# Reworking a Nanobody Against UPF0349 Protein KH172YL63_36010

The target is UPF0349 protein KH172YL63_36010, from Bacillales, and the binder is a nanobody.

Target sequence: MKPIIEFCISNLASGAQKALEILERDPNLDVIEYGCLGYCGKCAQSFYALVNGEVVTGDTPEELVDHIYQFLEENPMF

Starting binder sequence: QVQLQESGGGLVQPGGSLRLSCAASGTDYELDIMGWYRQAPGKERELVASIGITDSLKYAESVEGRFTISRDNVKNTLYLQMNSLKPEDTAMYYCRDIIGDSWGQGTQVTVSS

Predicted structure:
Amino acid sequence: MKPIIEFCISNLASGAQKALEILERDPNLDVIEYGCLGYCGKCAQSFYALVNGEVVTGDTPEELVDHIYQFLEENPMF
Amino acid sequence: QVQLQESGGGLVQPGGSLRLSCAASGTDYELDIMGWYRQAPGKERELVASIGITDSLKYAESVEGRFTISRDNVKNTLYLQMNSLKPEDTAMYYCRDIIGDSWGQGTQVTVSS
Repeated sequence: MKPIIEFCISNLASGAQKALEILERDPNLDVIEYGCLGYCGKCAQSFYALVNGEVVTGDTPEELVDHIYQFLEENPMF
Repeated sequence: QVQLQESGGGLVQPGGSLRLSCAASGTDYELDIMGWYRQAPGKERELVASIGITDSLKYAESVEGRFTISRDNVKNTLYLQMNSLKPEDTAMYYCRDIIGDSWGQGTQVTVSS
């Protein structure tokens, strides 16, 4: 089962698009966009995504990607 | 498509050092997140070290303080400096393009007393 990476459309419009584009190159991830994920405060403070339902943040799109892969390594799926 | 080639493995005594290299070649690839993995006989392949887009570093607890991952983006080469080697470091070491999910063929590291 592939890890699921969920992006809020508002966060993408704020600059997280680069993170989504990088993650979409990985054939082992399911990357999904949603209109609202219920974390509006996060959109105002940092870039974020949900990784298997858990919030992961970054100060830049590149840092967000790095943090997502670190999270996946620490929380492997079987 | 990227091709990865590891080198620098070998036989070394405990306490010794080795430097692994991984040369990338091919077309239409970006090496944003790279890692070294190892697989010892009878064990599953495990992450040893990785370097992220922002040059953030991650190490397995068992190697932290002894191994150093680095890269040269001009040469498209990834390195693993391995110091204070122990017999439990014996494994086949693999270079990986983590995002593209491409692997090298591996280089054997053997630490024996």

Nothing here was measured in a laboratory: the structures are computed, and each effect was called from how well a structure prediction model rated the interface.

## The second loop, facing Asp66

We began in the binder's second binding loop, CDR2, with two mutations, G52N and S56Y. In the starting design, our first baseline, the binder's Gly52 made only slight contact with the target's Asp66, while Ser56 hydrogen-bonded to that same residue.

After G52N and S56Y, the binder was predicted to bind much more loosely, so the baseline stayed as it was. The model found no placement we could trust, which leaves the new contacts unknown. Tyrosine is far bulkier than serine, so crowding at position 56 may have contributed.

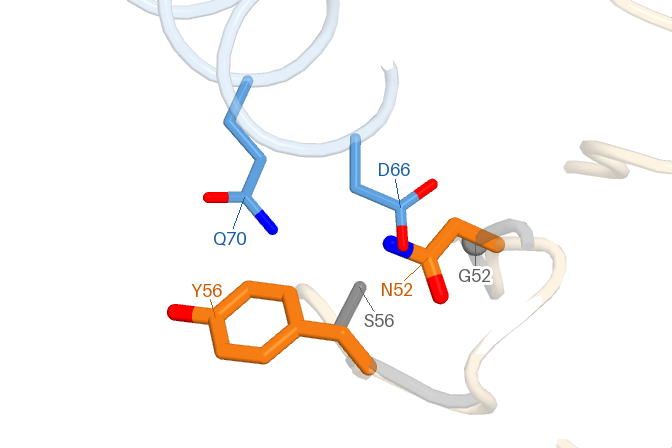
S56Y and G52N laid onto the earlier design's pose, near target Asp66 and Gln70; old side chains are gray, new ones orange and target residues blue. Only one of the repeated predictions is pictured each time, with dashes for its possible hydrogen bonds; a bond that most other predictions lack is treated as absent in the text.

The next design paired G52A with T54N. Binder Thr54 was busier than its neighbor: it packed against target Glu62 and Glu63, and hydrogen-bonded to Asp66 through both its backbone and its side chain.

Introduced into the binder, G52A and T54N gave a predicted affinity that was compromised, and neither was kept. Again the modelled pose was too uncertain to read. Asparagine lacks threonine's methyl group, which may have mattered beside the two glutamates, but the pair was not separated.

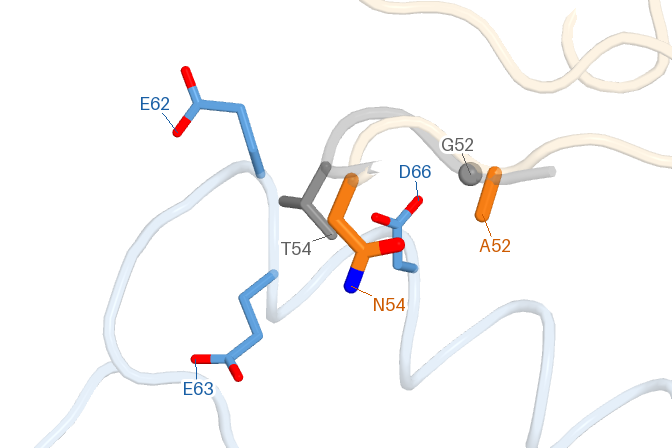
T54N and G52A, shown with target Glu62, Glu63 and Asp66.

## Isoleucines and their neighbors across the loops

Next came I33F in CDR1 and I53A in CDR2. Binder Ile33 packed against target Tyr69. Binder Ile53 sat against Ile22, Glu62 and Val65, and its backbone hydrogen-bonded to Asp66.

There was reason to expect, from the prediction, that I33F and I53A together made binding to the target much weaker. The baseline was unchanged. No dependable arrangement emerged, but alanine offers much less greasy surface than isoleucine, a plausible part of the loss.

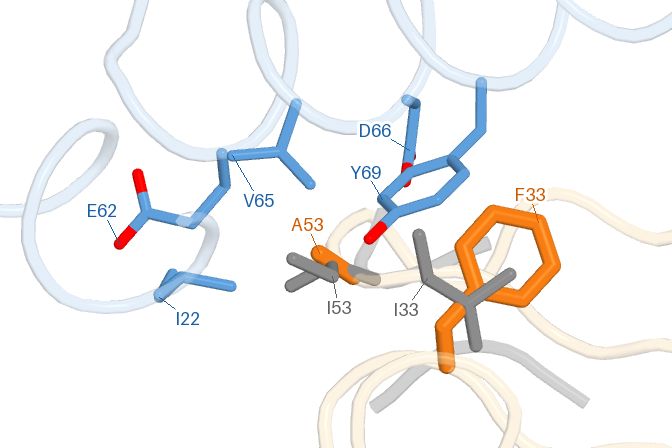
I53A and I33F, with target Ile22, Val65 and Tyr69 among the residues drawn.

Then we had three mutations at once: S56G in CDR2, with R96Y and I99V in CDR3. Ser56 held its hydrogen bond to target Asp66, Arg96 only grazed Asn28, and Ile99 packed against Arg25, Asp26 and Tyr69.

With S56G, R96Y and I99V introduced, the predicted verdict for binding was impairment, and a large one. The three were dropped. With no reliable pose, we can't divide the blame. Glycine did remove the side chain that had hydrogen-bonded to Asp66, which may be one factor.

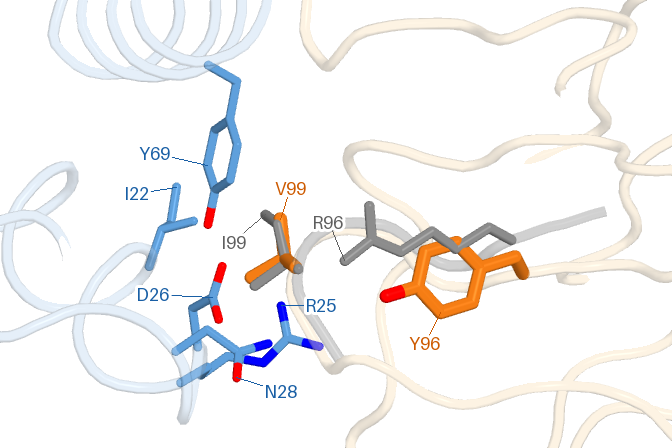
I99V and R96Y, shown near target Arg25, Asn28 and Tyr69.

The following design combined I33Y with T54N. As before, binder Ile33 lay against target Tyr69, and Thr54 joined its packing on Glu62 and Glu63 to its hydrogen bonds with Asp66.

Swapped into the baseline, the I33Y and T54N changes were predicted to impair binding to the target badly, and we left them behind. The model did not commit to a pose. Tyrosine brings a polar hydroxyl where isoleucine was wholly greasy, which may have suited this spot less well, though T54N could equally have been responsible.

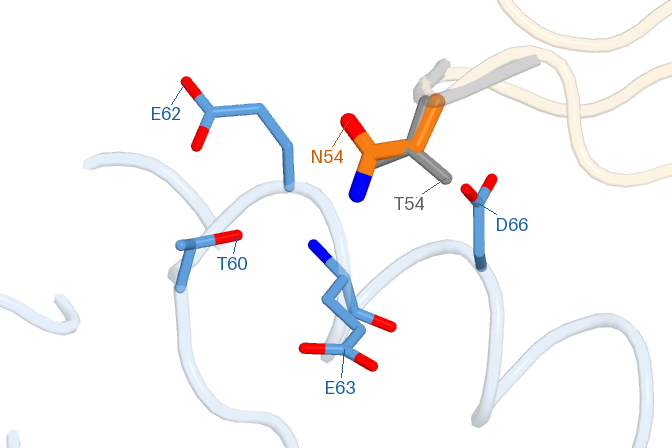
T54N, shown with target Glu62, Glu63 and Asp66.

## Charges along the edge

Now to two charged binder residues, with D32S in CDR1 and K58R in CDR2. Asp32 formed a salt bridge with target Arg25, and Lys58 formed one with Glu74.

Relative to the baseline, D32S with K58R probably bound better, by the model's prediction. Both were carried forward. Arg58 now made salt bridges with target Glu73 and Glu74 and packed against Gln70. Ser32 only brushed Arg25, and elsewhere Ser56 lost its hydrogen bond to Asp66 and Ile99 its packing on Asp26. Arginine's positive charge suits that acidic pair, a likely source of the gain, but the contacts don't explain why losing the Asp32 salt bridge was tolerated.

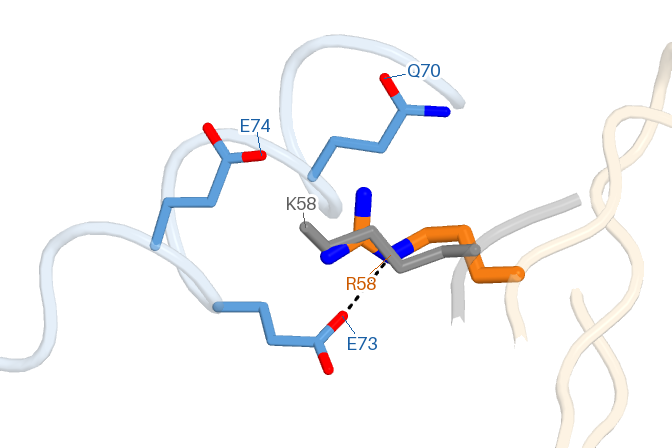
K58R, shown with target Gln70, Glu73 and Glu74.

On that new baseline we looked at I33S and D101G. Binder Ile33 still packed on target Tyr69, and Asp101, in CDR3, hydrogen-bonded to Asn28.

After I33S and D101G, the binder was predicted to bind more loosely, so both were set aside. This time the pose was readable: neither new residue kept a steady contact with the target, and Arg58 lost its salt bridge with Glu73. Serine is small and polar, so it probably could not replace isoleucine's greasy contact with Tyr69.

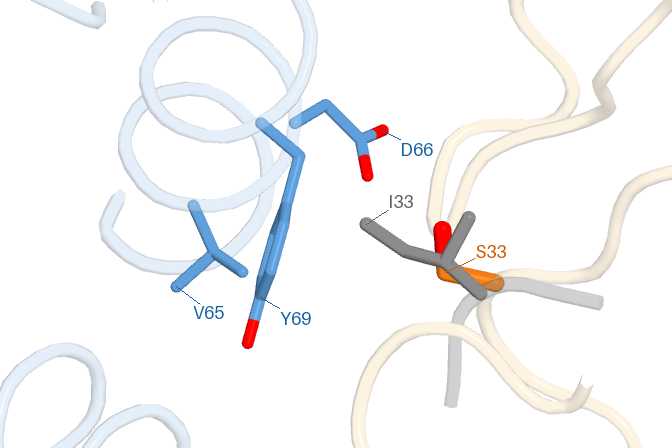
I33S, shown with target Val65, Asp66 and Tyr69.

The next design carried I53D, R58L and G100S. Binder Ile53 packed among target Ile22, Glu62 and Val65, with its backbone bonded to Asp66. Arg58 held its salt bridges to Glu73 and Glu74, and Gly100 just touched Pro27.

Introduced into the binder, I53D, R58L and G100S gave a predicted affinity that was severely compromised. The baseline held. The modelled pose could not be trusted, but an aspartate at 53 would bring negative charge close to target Glu62 and Asp66, where repulsion is likely.

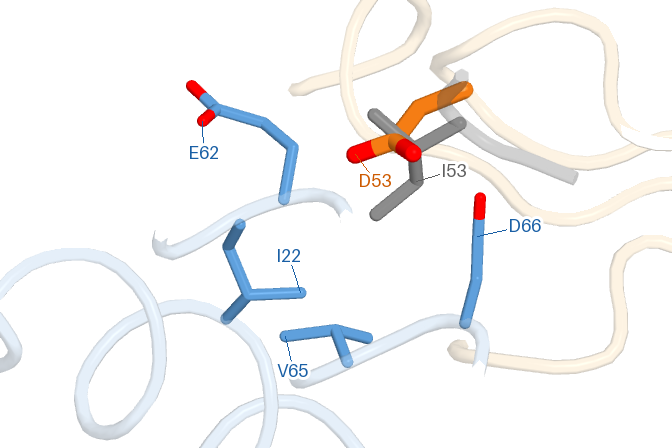
I53D laid onto the earlier design's pose, near target Ile22, Glu62, Val65 and Asp66.

So what about the opposite charge? The next pair was I53R and I98E. Binder Ile53 had the same surroundings as before, and Ile98, in CDR3, packed against target Tyr69.

There was reason to expect, again from the prediction, that I53R and I98E made binding to the target much weaker. Neither was adopted, and no clear pose came out. Arginine could in principle attract the nearby acids, but a charged chain probably pays a price beside greasy Ile22 and Val65.

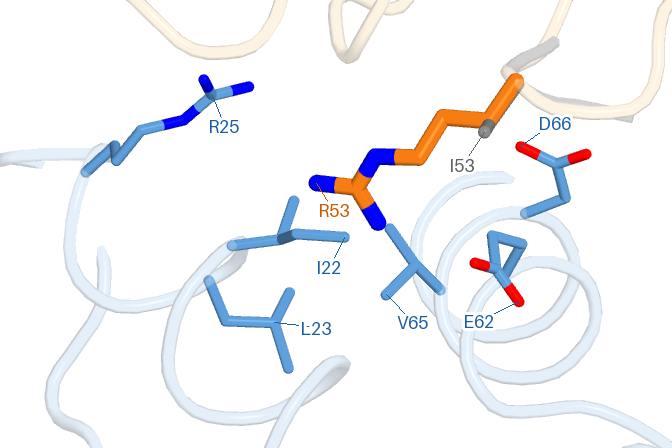
I53R laid onto the earlier design's pose, near target Ile22, Glu62, Val65 and Asp66.

We then paired I33M with R58K. Ile33 packed on target Tyr69, and Arg58 combined its contact with Gln70 and its salt bridges to Glu73 and Glu74.

With I33M and R58K introduced, the predicted verdict for binding was impairment, and the baseline kept Ile33 and Arg58. Met33 still packed on Tyr69. Lys58 kept packing and a salt bridge with Glu73, but no longer engaged Gln70 or Glu74. That narrower reach may account for some of the loss, though I33M was also present.

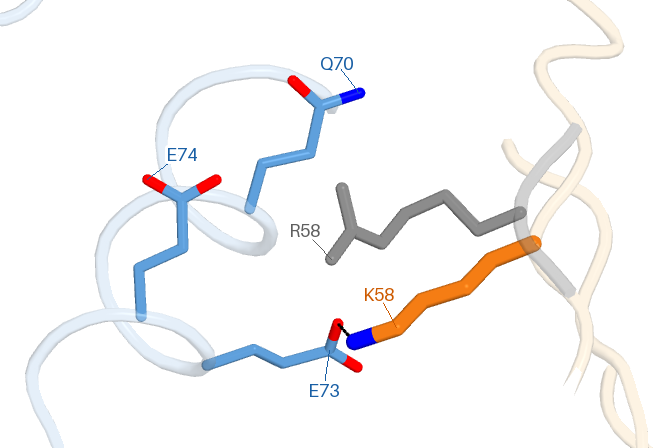
R58K, shown with target Gln70, Glu73 and Glu74.

## Where the first and second loops meet the helices

Three mutations came next: L31N in CDR1, with G52F and S56T in CDR2. Leu31 hydrogen-bonded to target Arg25 through its backbone. Gly52 and Ser56 made only light contact, Gly52 with Asp66 and Ser56 with Asp66 and Gln70.

Swapped into the baseline, the L31N, G52F and S56T changes were predicted to boost binding to the target. All were kept. Asn31 retained the backbone bond, added a hydrogen bond to target Lys18 and packed on Ile22. Phe52 packed on Asp66 and Gln70, while Thr56 only skimmed Gln70. Elsewhere, Asp97 gained a salt bridge with Arg25, and Ile98 lost its packing on Tyr69. Phenylalanine's broad aromatic surface probably helped, but the three were not tested apart.

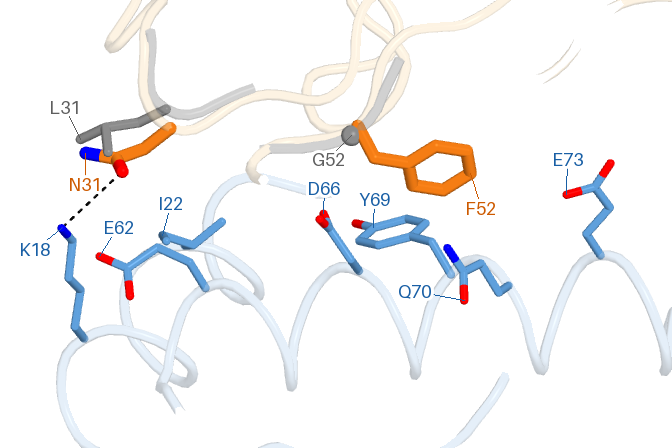
L31N and G52F, shown with target Lys18, Ile22, Asp66 and Gln70 among the residues drawn.

From there we turned to I53N and D101F. Binder Ile53 now packed on target Asp66 as well as Ile22, Glu62 and Val65. Asp101 packed on Pro27 and hydrogen-bonded to Asn28.

Relative to the baseline, I53N with D101F probably bound much worse, according to the prediction, and was not carried on. The pose was again unresolved. Asparagine is polar where isoleucine was greasy, a likely handicap between Ile22 and Val65.

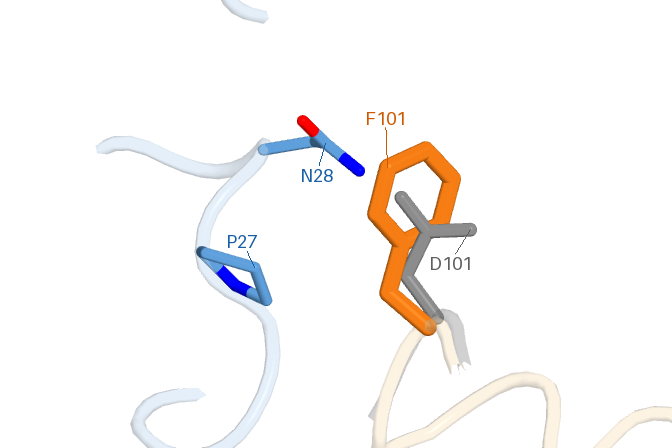
D101F laid onto the earlier design's pose, near target Pro27 and Asn28.

The next design held D28Q and D101E. Binder Asp28, in CDR1, packed on target Arg25, and Asp101 kept its contacts with Pro27 and Asn28.

After D28Q and D101E, the binder was predicted to bind about as before, and the baseline stayed put. Gln28 still packed on Arg25, and Glu101 on Pro27, without the hydrogen bond to Asn28. Asn31 also lost its hydrogen bonds to Lys18 and Arg25. The contacts alone don't explain why these losses cost so little.

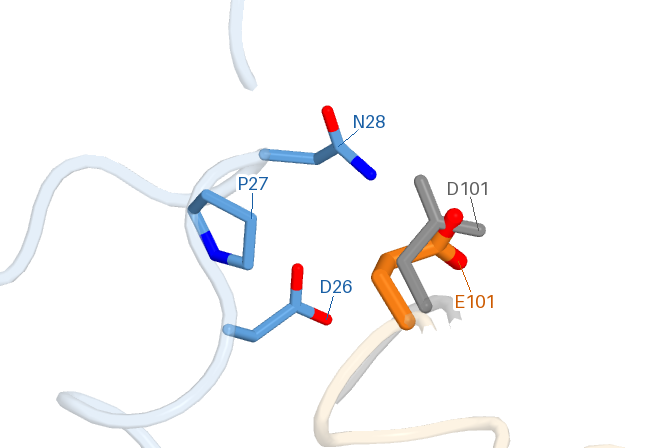
D101E, shown with target Asp26, Pro27 and Asn28.

Then came N31Y with R58T. Binder Asn31 hydrogen-bonded to target Lys18 and, through its backbone, to Arg25, and packed on Ile22. Arg58 now had a salt bridge with Glu73.

Introduced into the binder, N31Y and R58T gave a predicted affinity that was roughly conserved, so neither replaced the baseline residue. Tyr31 packed across Lys18, Ile22 and Glu62, while Thr58 held no steady contact. Tyrosine's larger surface may have offset the missing salt bridge.

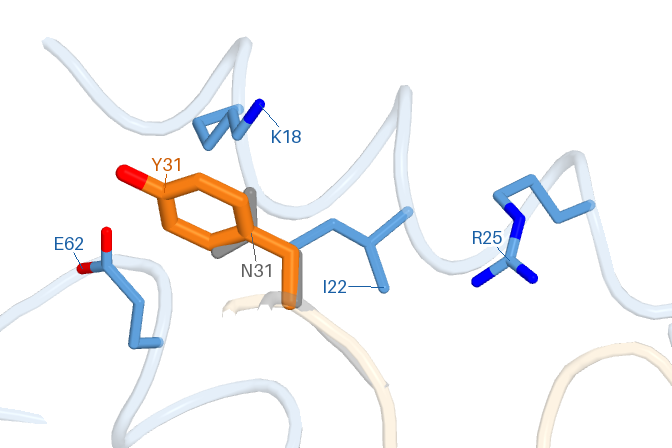
N31Y, shown with target Lys18, Ile22, Arg25 and Glu62.

Back in CDR2, we considered F52N and T54K. Binder Phe52 packed on target Asp66 and Gln70. Thr54 packed on Glu62 and Glu63 and hydrogen-bonded to Asp66.

There was reason to expect, on the model's evidence, that F52N and T54K made binding to the target much weaker. Both were discarded, with no pose firm enough to interpret. Asparagine gives up phenylalanine's aromatic surface, a plausible part of the cost, and lysine's attraction to nearby acids evidently did not rescue the pair in the prediction.

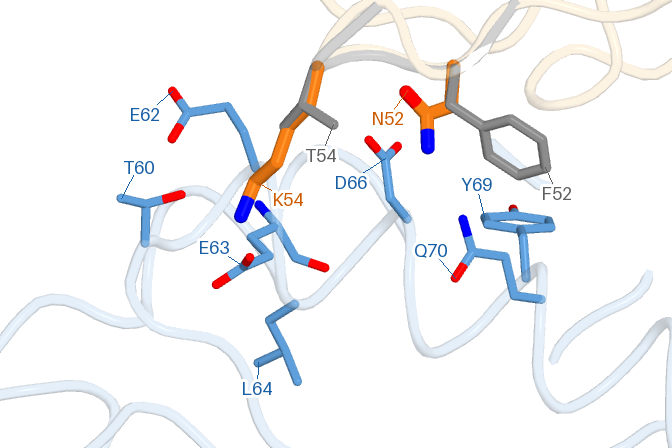
T54K and F52N laid onto the earlier design's pose, near target Glu62, Glu63, Asp66 and Gln70.

## The third-loop tip, and back to the center

The next design joined Y29F in CDR1 to G100T in CDR3. Binder Tyr29 had no steady target contact, and Gly100 lightly touched target Arg25 and Pro27.

With Y29F and G100T introduced, the predicted verdict for binding was improvement, and both entered the baseline. Phe29 still made no steady contact, but Thr100 packed on Arg25 and Thr54 gained packing on Asp66. Against that, Asp97 lost its salt bridge with Arg25, and Asp101 its packing on Pro27. Threonine's added side chain may have helped, although the role of Y29F remains unclear.

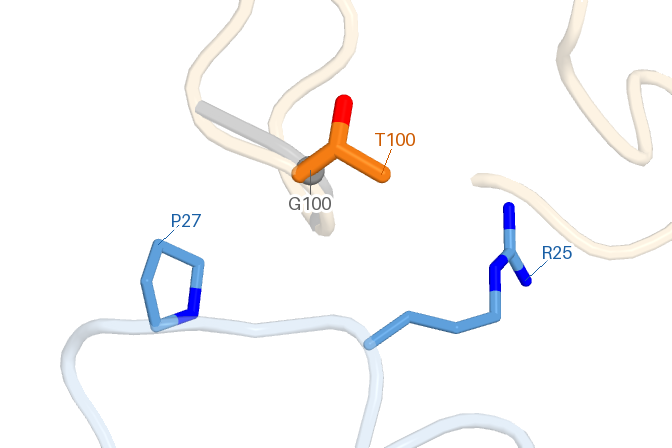
G100T, shown with target Arg25 and Pro27.

We then took S32G, T54N and T56S together. Binder Ser32 grazed target Arg25 and Thr56 grazed Gln70, while Thr54 packed on Glu62, Glu63 and Asp66 and made its backbone and side-chain hydrogen bonds to Asp66.

Swapped into the baseline, the S32G, T54N and T56S changes were predicted to impair binding to the target, and they were not retained. Asn54 kept only the backbone hydrogen bond to Asp66. Gly32 and Ser56 had no steady contact, and Asn31 lost its backbone bond to Arg25. The missing packing at 54 is a likely contributor, but not an isolated one.

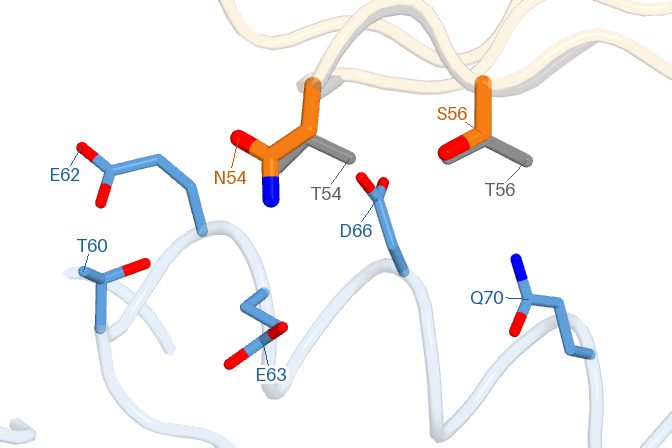
T54N and T56S, shown with target Glu62, Glu63, Asp66 and Gln70.

Finally, we examined I33L and T54I. Binder Ile33 packed on target Tyr69, and Thr54 had the same packing and hydrogen bonds as before.

Relative to the baseline, I33L with T54I probably bound worse, again as a prediction, and the baseline stood. Leu33 still packed on Tyr69. Ile54 kept its packing on Glu62 and Glu63 and its backbone bond to Asp66, but lost the side-chain hydrogen bond and the packing on Asp66. Isoleucine's side chain cannot hydrogen-bond, which may explain part of the drop.

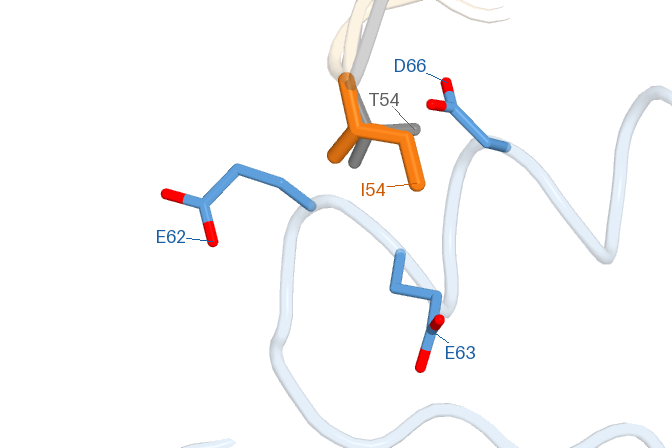
T54I, shown with target Glu62, Glu63 and Asp66.

The overall best was therefore the design carrying Y29F, L31N, D32S, G52F, S56T, K58R and G100T. It was predicted to bind far better than the start, with moderate confidence in its modelled interface.

Final binder sequence: QVQLQESGGGLVQPGGSLRLSCAASGTDFENSIMGWYRQAPGKERELVASIFITDTLRYAESVEGRFTISRDNVKNTLYLQMNSLKPEDTAMYYCRDIITDSWGQGTQVTVSS

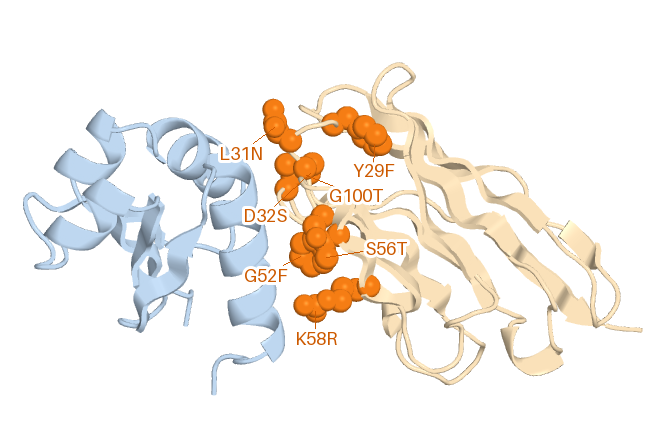
The whole final complex, with the target pale blue, the binder pale orange and the side chains that differ from the start shown as orange spheres.

## What this target wants from a binder

The predictions favor a greasy center flanked by polar and charged contacts. At binder position 53, keep isoleucine against target Ile22 and Val65: designs with alanine, aspartate, arginine or asparagine there all fell far behind, though always with other mutations. Position 33 also favors isoleucine against Tyr69. Phenylalanine, tyrosine, serine, methionine and leucine all appeared in weaker designs, but none was tried alone.

At position 54, keep threonine, which combines packing on Glu62 and Glu63 with hydrogen bonds to Asp66. Asparagine, lysine and isoleucine each came with a predicted loss, again in company. Position 52 seems to welcome phenylalanine over Asp66 and Gln70, whereas the designs with asparagine or alanine there did worse.

Around the edge, the advice is softer. Arginine at 58 suits the acidic Glu73 and Glu74, yet threonine was tolerated alongside N31Y. Position 31 can take asparagine or perhaps tyrosine near Lys18 and Ile22. Threonine at 100 is favored beside Arg25, with its share of the gain unproven. At 101, an acid near Pro27 and Asn28 looks safest, since glycine and phenylalanine appeared only in weaker designs. Above all, avoid putting charge or polarity at position 53, and avoid giving up threonine's paired contacts at 54.